# Mutating an antibody Fv against an RCK C-terminal domain protein

The target is an RCK C-terminal domain-containing protein from Streptomycetaceae, possibly just one domain of it.

Target sequence: MMKALEAPHPKIEIVQVDSAGSDLLAVVVRCLATTQVGARFRCVGRHGRPVDLALAEIRRSPQAVVTEVDPPHGAHFVFTGAGADDLQFKAGDVLRGINPGA

The site centered on a loop running from Ser61 through Pro62 and Gln63 to Val65, beside strands carrying Val28, Glu57, Arg59, Arg60 and His76. The binder was an antibody Fv, with its heavy chain (HC) and light chain (LC) each numbered sequentially.

Starting design: VH: QVQLQQSGAELMKPGASVKISCKATGYEKQLTSIEWVKQRPGHGLEWIGEITPQLEDINYNEKFKGKATFTADTSSNTAYMQLSSLTSEDSAVYYCARSTLLGLTLKDYWGQGTSVTVSS VL: DIKMTQSPSSMYASLGERVTITCKASQDIKSELSWFQQKPGKSPKTLIYRTSFLHDGVPSRFSGSGSGQDYSLTISSLEYEDMGIYYCLQNFGDPKTFGSGTKLEIK

Modelled complex:
């Protein structure tokens, strides 16, 4: 039973947007709940268009690539997803997602 | 180009503390960490730890916890490492290195080094 | 700590020769490996990060390869300016750890 406990849903706060392209979004975040590479975040872009982001990379620093991050740490996230450039995140925005594989 | 300027050589007595500075001449708003490395003749290179000021995050090599303390002053683009309770084992050249993620490209620059000599 | 075993500890090579230096990690480091060059009296200089990415300003005769536990740095055609000590560093584990270095000298 203890080994079967569900991991908490990933939760992040946007600190800043570093770059945004049509299929790629790089952001600095503060981790609010454990977040893993492969996590999915369903967002709504301009005019209500859905955007499904997949977390492709987590860095704890420019050179420290990791597979997950826990609170209260900050991190640099690279997301992929069609329509990522339609998102207009601001500092303080909070996102919730789903970690891979549960 | 970013250049790192470290403070000058220090001759110290056992038991004292020393504070080494590492100033960047350029300013970048990109994610940046400052790493500290110890080099003793015959002992190679040792990673002391890193500070990432934008994230208020510090990671010490456990071997150096209690020995080294990192701080940063983002307004002056300067990072500091303090070494406490100095012994002859602390005699070394200390480097800072600045790593910045510019887009997806890593920029990694090293300071010129600071020699610390602890007399017996 | 992840131990980095670097080979050889020193070597002599001729101008124009292909040179290979290796690092073996005590566990899988997921290609998170950097290479540095240090000349006498100078600070280290980053050559390669994440196994194979060339740092800005590094000549294309330098290349890196490997995966898992086994990594190498290759100089395709040795130049006089390449003399110095080469170090690897793994960035995967905590703490980060360096190899012991390879001193490269020209005959």
């Amino acid at each position: 039973m203890m080994k079967a406990l569900e991991a908490p849903h990933p939760k992040i706060e946007i600190v800043q947007v570093d770059s945004a392209g049509s299929d790629l979004l790089a952001v600095v975040v503060r981790c609010l709940a454990t977040t893993q590479v492969g996590a999915r975040f369903r967002c709504v872009g301009r005019h209500g268009r859905p955007v499904d982001l997949a977390l492709a990379e987590i860095r704890r620093s420019p050179q420290a690539v990791v597979t997950e991050v826990d609170p209260p740490h900050g991190a640099h996230f690279v997301f992929t997803g069609a329509g990522a450039d339609d998102l207009q995140f601001k500092a303080g925005d909070v996102l919730r997602g789903i970690n891979p594989g549960a | 180009q970013v250049q790192l300027q470290q403070s000058g050589a220090e001759l110290m007595k056992p038991g004292a503390s020393v504070k080494i500075s590492c100033k960047a001449t350029g300013y970048e708003k990109q994610l940046t960490s400052i790493e500290w490395v110890k080099q003793r003749p015959g002992h190679g290179l040792e990673w002391i730890g890193e500070i990432t000021p934008q994230l208020e995050d510090i990671n010490y090599n456990e071997k150096f916890k209690g020995k080294a303390t990192f701080t940063a002053d983002t307004s002056s683009n300067t990072a500091y490492m303090q070494l406490s309770s100095l012994t002859s084992e602390d005699s070394a050249v200390y480097y800072c290195a600045r790593s910045t993620l510019l887009g997806l490209t890593l920029k990694d620059y090293w300071g010129q080094g600071t020699s610390v000599t602890v007399s017996s | 700590d992840i131990k980095m075993t670097q080979s050889p500890s020193s070597m002599y090579a001729s101008l124009g020769e292909r040179v290979t230096i290796t690092c073996k990690a005590s566990q899988d480091i997921k290609s998170e490996l950097s290479w540095f060059q240090q000349k006498p009296g100078k600070s280290p200089k980053t050559l390669i990060y994440r196994t194979s990415f060339l740092h800005d300003g590094v000549p294309s005769r330098f290349s890196g390869s490997g995966s898992g536990q086994d990594y190498s740095l290759t100089i395709s055609s040795l130049e006089y300016e390449d003399m110095g000590i080469y170090y690897c560093l793994q960035n995967f584990g905590d703490p980060k750890t360096f190899g012991s270095g390879t001193k490269l000298e020209i005959k």

Every structure and binding effect described here was computed, not measured. Each mutant was built from and compared with the reference, the best design up to that point. Below, binder residues carry HC or LC, and unlabeled residues belong to the target.

## Mutant 1: HC leucine 31 to methionine, aspartate 57 to glutamate, leucine 106 to asparagine; LC arginine 50 to lysine

This mutant ranked worse and could not be placed reliably on the target. In the reference, HC Leu31 (CDR-H1) lay against Ser61, Pro62 and His76, and HC Leu106 (CDR-H3) against Pro62 and Gln63. HC Asp57 (CDR-H2) and LC Arg50 (CDR-L2) formed salt bridges with Arg60 and Glu57, respectively. No single mutation could be blamed.

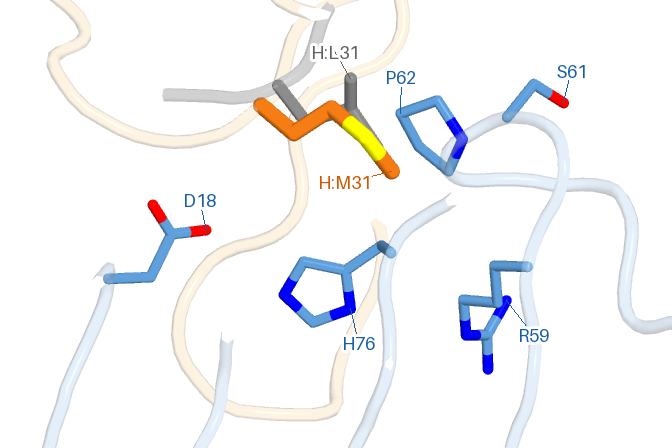
HC leucine 31 to methionine near Ser61, Pro62 and His76, with the old side chain gray, the new one orange and target residues blue. The close-ups each come from a single predicted structure, whose polar contacts are dashed; the text follows the consensus of the predictions, so the two can differ.

## Mutant 2: HC leucine 31 to phenylalanine, glutamine 54 to isoleucine

The pair was predicted to improve binding greatly and became the reference. HC Phe31 kept the leucine's partners and also reached Val28 and Arg59. In CDR-H2, HC Gln54 had made no lasting contact, whereas isoleucine met Gln16 and Val28. Both probably buried more nonpolar surface, though their contributions were not separated.

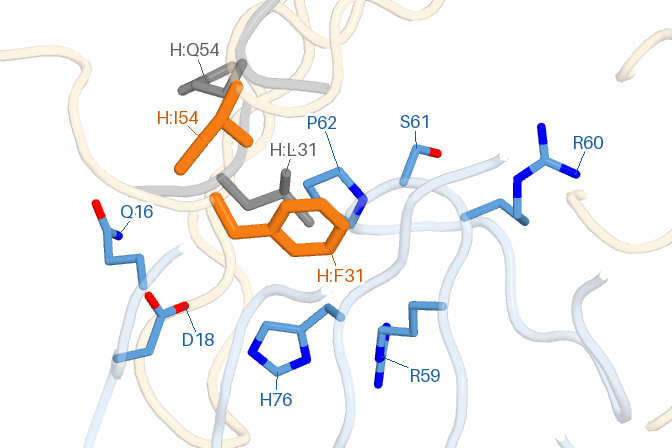
HC leucine 31 to phenylalanine and glutamine 54 to isoleucine, with Gln16, Arg59, Pro62 and His76.

## Mutant 3: HC serine 99 to phenylalanine, leucine 101 to methionine

These CDR-H3 mutations ranked level with the reference, which stayed. HC Phe99 rested against Pro62 and Gln63 but lacked the serine's hydrogen bond to Gln63. HC Met101 kept Arg59 and Pro62 while losing His76. Gains and losses may have canceled.

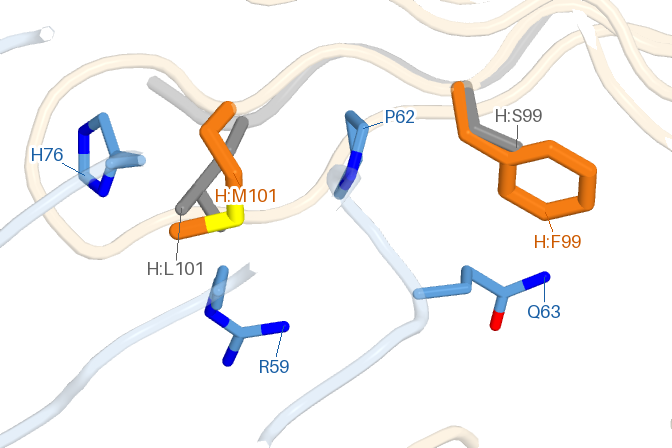
HC serine 99 to phenylalanine and leucine 101 to methionine, with Arg59, Pro62, Gln63 and His76.

## Mutant 4: HC serine 33 to arginine, isoleucine 54 to phenylalanine

The calculation strongly disfavored this mutant and left its placement uncertain. HC Ser33 (CDR-H1) had sat against Pro62, and HC Ile54 against Gln16 and Val28. Either larger replacement might have crowded the interface.

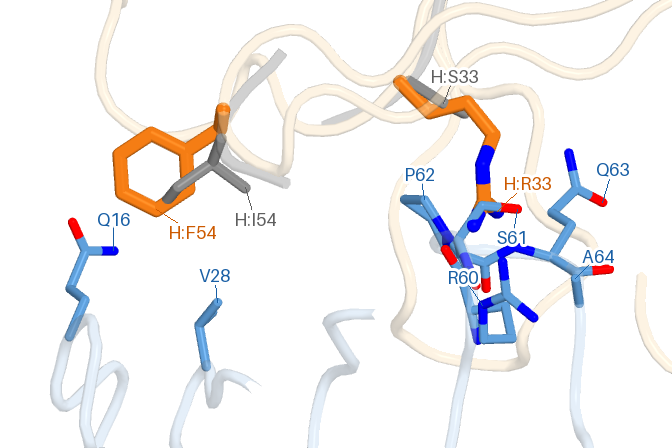
HC serine 33 to arginine and isoleucine 54 to phenylalanine, overlaid on the reference pose near Gln16, Val28 and Pro62.

## Mutant 5: HC isoleucine 54 to threonine, leucine 106 to isoleucine

These mutations scored far below the reference, with no dependable binding mode. Threonine offered less nonpolar surface toward Val28, while isoleucine, branching closer to the backbone than leucine, may have fitted Pro62 and Gln63 poorly.

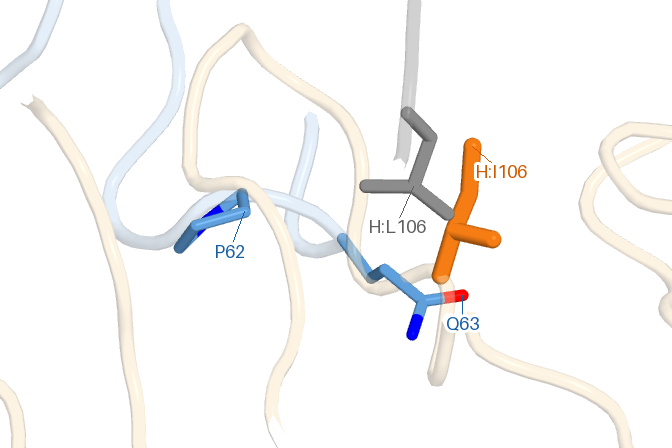
HC leucine 106 to isoleucine, overlaid on the reference pose beside Pro62 and Gln63.

## Mutant 6: HC aspartate 57 to glutamate, leucine 101 to phenylalanine

This combination was predicted to be helpful and became the reference. The longer HC Glu57 preserved the Arg60 salt bridge and added a hydrogen bond to the Gly74 backbone. HC Phe101 retained Arg59, Pro62 and His76, perhaps covering them more fully. The glutamate had also appeared in mutant 1, so a poor combination need not condemn each of its members.

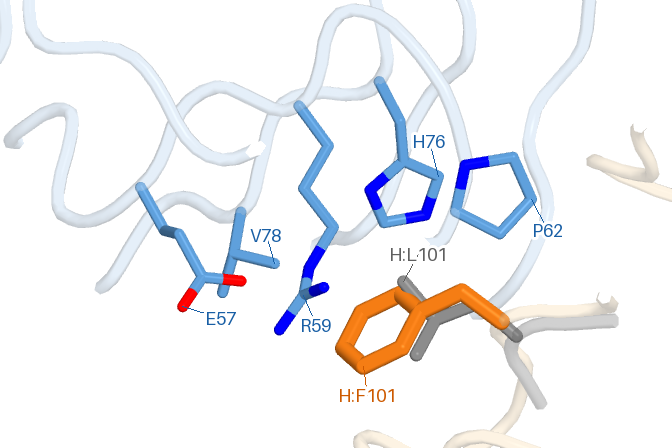
HC leucine 101 to phenylalanine among Arg59, Pro62 and His76.

## Mutant 7: HC lysine 29 to arginine, phenylalanine 31 to leucine, threonine 52 to valine; LC lysine 96 to alanine

The set was predicted to impair binding severely. HC Leu31 held only Val28, giving up Arg59, Ser61, Pro62 and His76, and HC Arg29 (CDR-H1) lost a backbone hydrogen bond to Gln16. LC Ala96 (CDR-L3) lost the lysine's light touch on Ser61 and Gln63. HC Val52 (CDR-H2) settled against Ser61, but this and other gains apparently fell short. Removing the ring was a plausible main cause.

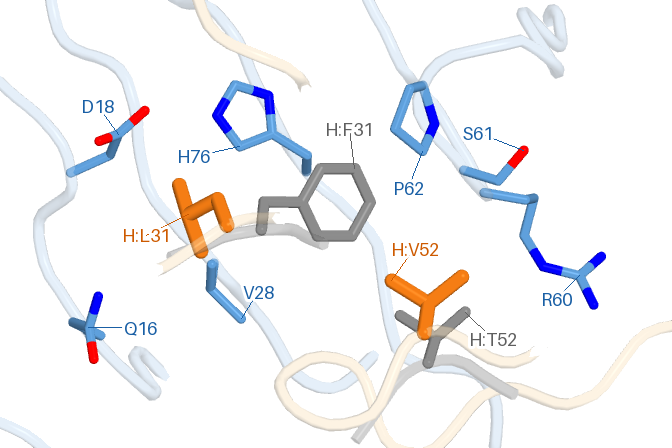
HC phenylalanine 31 to leucine and threonine 52 to valine, with Val28, Ser61, Pro62 and His76.

## Mutant 8: HC glutamine 30 to glycine, serine 99 to asparagine; LC glutamate 32 to asparagine, asparagine 91 to threonine

The calculation favored this mutant, making it the reference. LC Glu32 (CDR-L1) had leaned on Val65; asparagine hydrogen-bonded to that residue's backbone and contacted Ala64. LC Thr91 (CDR-L3) turned a glancing contact into a hydrogen bond with the Gln63 backbone. These short polar side chains probably suited the loop's exposed main chain.

HC Asn99 lay against Pro62 and Gln63 without the serine's hydrogen bond, and HC Gly30 (CDR-H1) remained peripheral. Elsewhere, HC Phe31 gained Arg60 and Ala75, HC Ile54 shifted from Val28 to Val15, and HC Glu35 and HC Glu50 lost their hydrogen bonds to the loop. The credit belonged to the set as a whole.

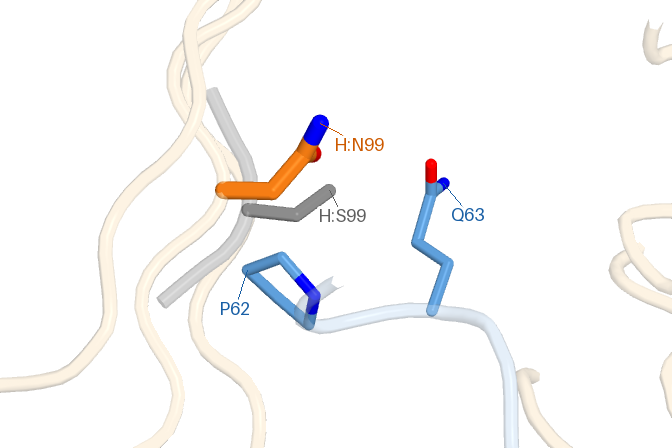
HC serine 99 to asparagine beside Pro62 and Gln63.

## Mutant 9: HC phenylalanine 31 to leucine, leucine 55 to aspartate, leucine 104 to phenylalanine; LC threonine 91 to isoleucine

This mutant ranked much worse, and its position on the target was unresolved. Besides removing the HC Phe31 ring, it put a charge where HC Leu55 (CDR-H2) had met Val28 and Gly74. It also enlarged HC Leu104 (CDR-H3) beside Val78 and removed the hydroxyl of LC Thr91 near Gln63. Any of these could have contributed.

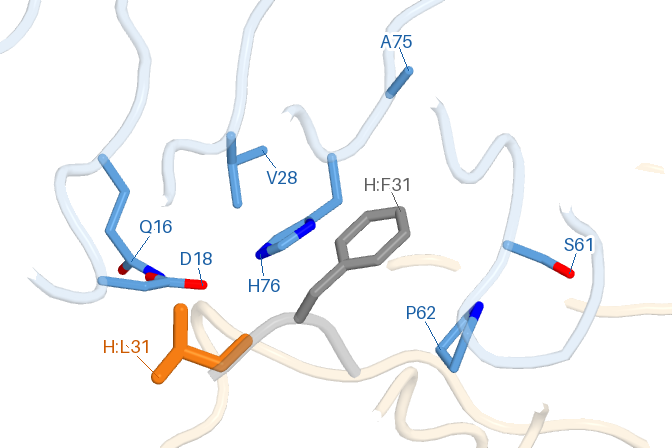
HC phenylalanine 31 to leucine, overlaid on the reference pose near Val28, Pro62 and His76.

## Mutant 10: HC threonine 100 to valine, leucine 102 to phenylalanine

These CDR-H3 mutations were predicted to be harmless but no better, and were not kept. Before and after, HC residue 100 only grazed Pro62 and HC residue 102 only grazed Asp18, so the added hydrophobicity probably had little to cover.

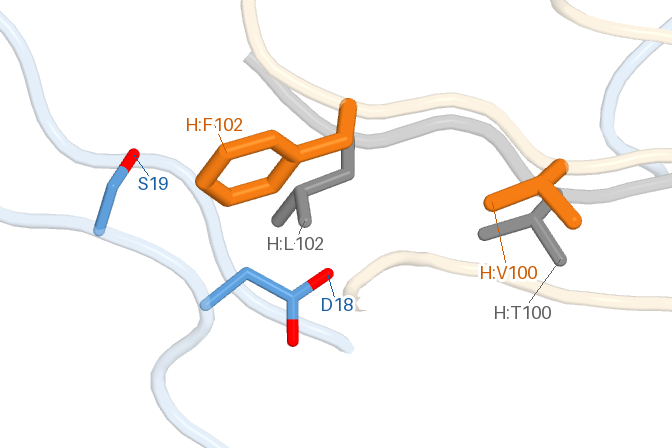
HC threonine 100 to valine and leucine 102 to phenylalanine, with Asp18 and Ser19.

## Mutant 11: HC threonine 52 to isoleucine; LC proline 95 to aspartate

The ranking was essentially unchanged, so the reference stood. HC Ile52 gained contact with Ser61, while LC residue 95 (CDR-L3) stayed clear of the target. Its neighbor LC Lys96 lost a hydrogen bond to Gln63, possibly offsetting the gain.

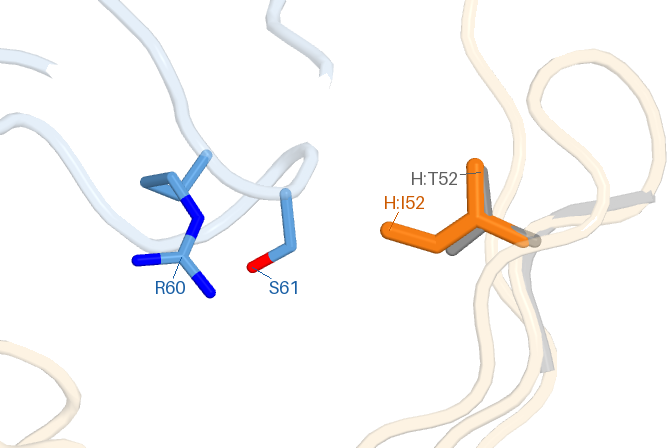
HC threonine 52 to isoleucine near Arg60 and Ser61.

## Mutant 12: HC phenylalanine 31 to lysine, leucine 106 to tyrosine

The pair was predicted to be very harmful and yielded no trustworthy complex. Lysine replaced a broadly engaged ring with a positive charge near Arg59 and Arg60, which was likely unfavorable. The tyrosine's effect beside Pro62 and Gln63 could not be separated.

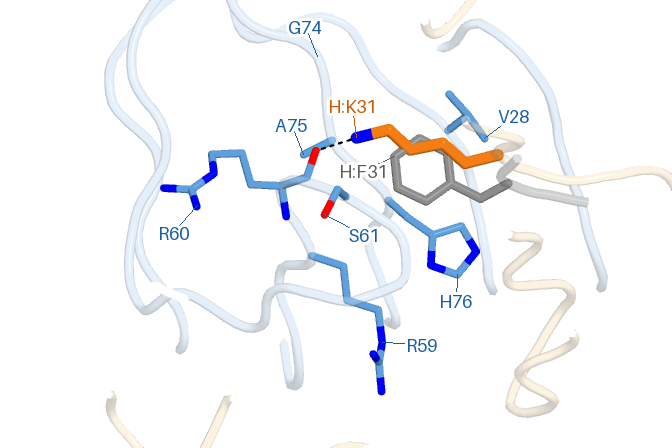
HC phenylalanine 31 to lysine near Val28, Arg59, Arg60 and His76.

## Mutant 13: HC phenylalanine 101 to tyrosine, leucine 102 to glutamate, leucine 104 to tyrosine; LC asparagine 32 to tyrosine

This mutant scored below the reference. HC Tyr101 added a hydrogen bond to Glu57, and HC Tyr104 reached Leu24 as well as Val78. However, LC Tyr32 lost the bond to the Val65 backbone, LC Lys96 lost its bond to Ser61, and HC Glu102 no longer brushed the like-charged Asp18. The losses near the loop may have mattered more.

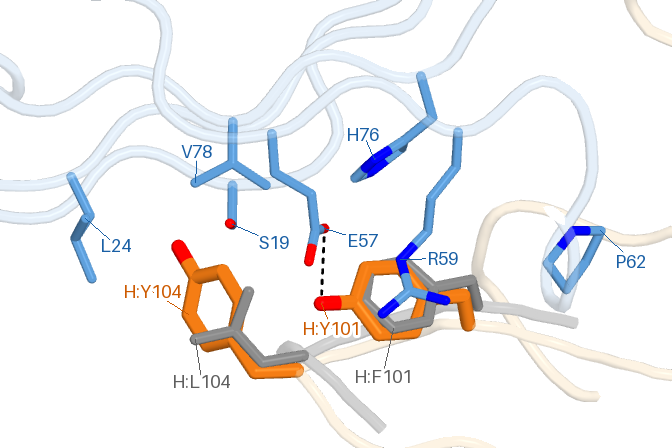
HC phenylalanine 101 to tyrosine and leucine 104 to tyrosine, with Leu24, Glu57, His76 and Val78.

## Mutant 14: HC threonine 32 to glutamine, threonine 52 to isoleucine

The calculation was indifferent to this pair, and it was set aside. HC Gln32 (CDR-H1) skimmed Pro62, as the threonine had. HC Ile52 again met Ser61 without a net gain, suggesting that this contact added little.

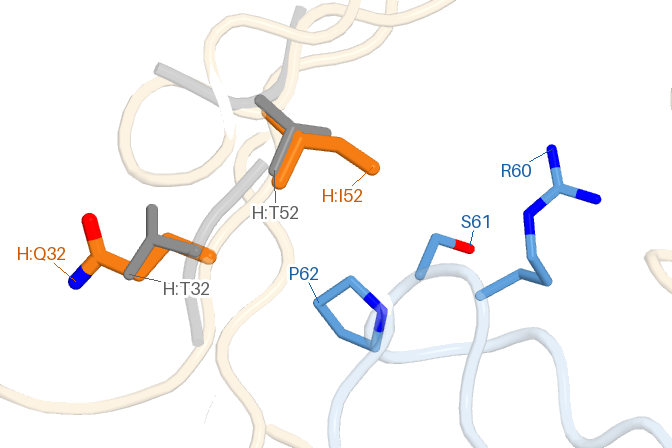
HC threonine 32 to glutamine and threonine 52 to isoleucine, with Arg60, Ser61 and Pro62.

## Mutant 15: HC isoleucine 54 to arginine, leucine 106 to isoleucine

This mutant ranked far worse. HC Arg54 exchanged Val15 for contact with Gln16 and a salt bridge to Asp18. HC Ile106 lost Pro62, and HC Phe31 slipped off Val28 and Ala75. The new charge pair apparently could not repay the lost nonpolar contact, though, as in mutant 5, both positions changed together.

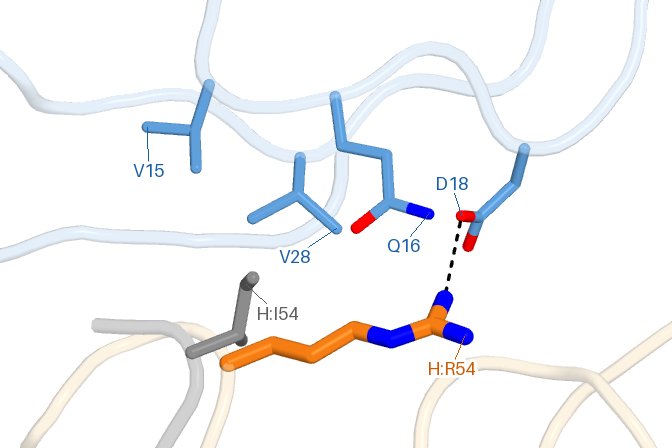
HC isoleucine 54 to arginine among Val15, Gln16, Asp18 and Val28.

## Mutant 16: HC leucine 102 to tyrosine, leucine 106 to phenylalanine; LC threonine 91 to serine, lysine 96 to tyrosine

The set scored about even with the reference and was not adopted. HC Tyr102 rested on Asp18, and HC Phe106 retained Pro62 and Gln63. LC Ser91 kept the bond to the Gln63 backbone, and LC Tyr96 still bonded to Ser61, though no longer to Gln63. Arg60 gained hydrogen bonds to the LC backbone but lost its salt bridge with HC Glu57, perhaps an even trade.

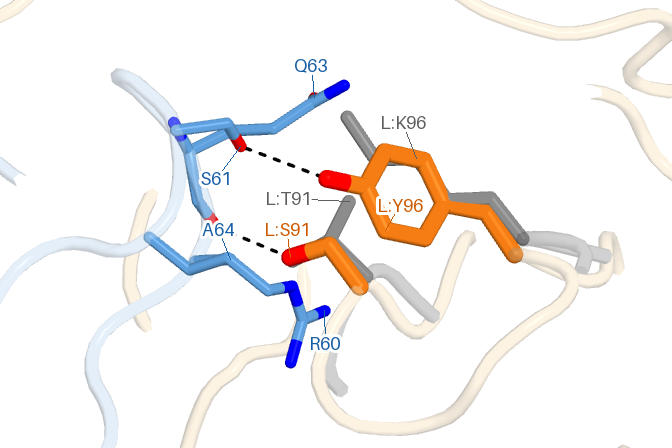
LC threonine 91 to serine and lysine 96 to tyrosine, with Arg60, Ser61, Gln63 and Ala64.

## The resulting design

Mutant 8, which inherited the mutations of mutants 2 and 6, was the best overall. It ranked far better than the start, and its interface was predicted with confidence.

Final design: VH: QVQLQQSGAELMKPGASVKISCKATGYEKGFTSIEWVKQRPGHGLEWIGEITPILEEINYNEKFKGKATFTADTSSNTAYMQLSSLTSEDSAVYYCARNTFLGLTLKDYWGQGTSVTVSS VL: DIKMTQSPSSMYASLGERVTITCKASQDIKSNLSWFQQKPGKSPKTLIYRTSFLHDGVPSRFSGSGSGQDYSLTISSLEYEDMGIYYCLQTFGDPKTFGSGTKLEIK

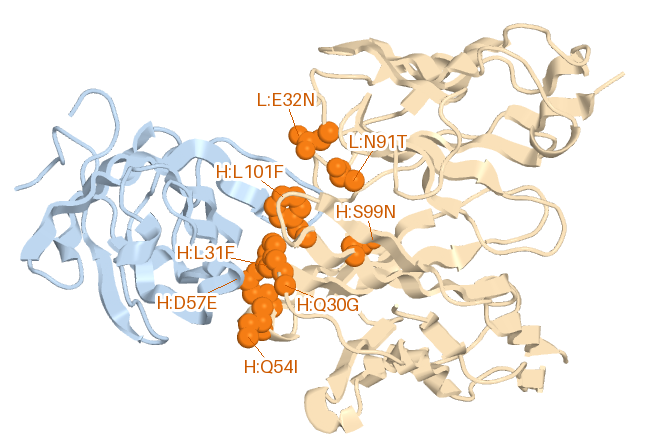
The final complex, with the target pale blue, the binder pale orange and side chains that differ from the start as orange spheres.

## What this target wants from a binder

The predictions favored nonpolar cover around Pro62. Phenylalanines at HC 31 and HC 101 shared Arg59, Pro62 and His76, while HC Leu106, or phenylalanine in one combination, covered Pro62 and Gln63. Aliphatic HC Ile54, HC Leu55 and HC Leu104 met Val15, Val28 and Val78, respectively.

They also favored well-placed polar partners: glutamate at HC 57 for Arg60 and the Gly74 backbone, asparagine at LC 32 for the Val65 backbone, and a small hydroxyl residue at LC 91 for the Gln63 backbone.

Every mutant that replaced HC Phe31 or HC Ile54, or put isoleucine at HC 106, was strongly disfavored, although always alongside other mutations. Those changes looked best avoided, and adding hydrophobic surface at HC 52, 100 or 102 brought no predicted advantage in the combinations tried.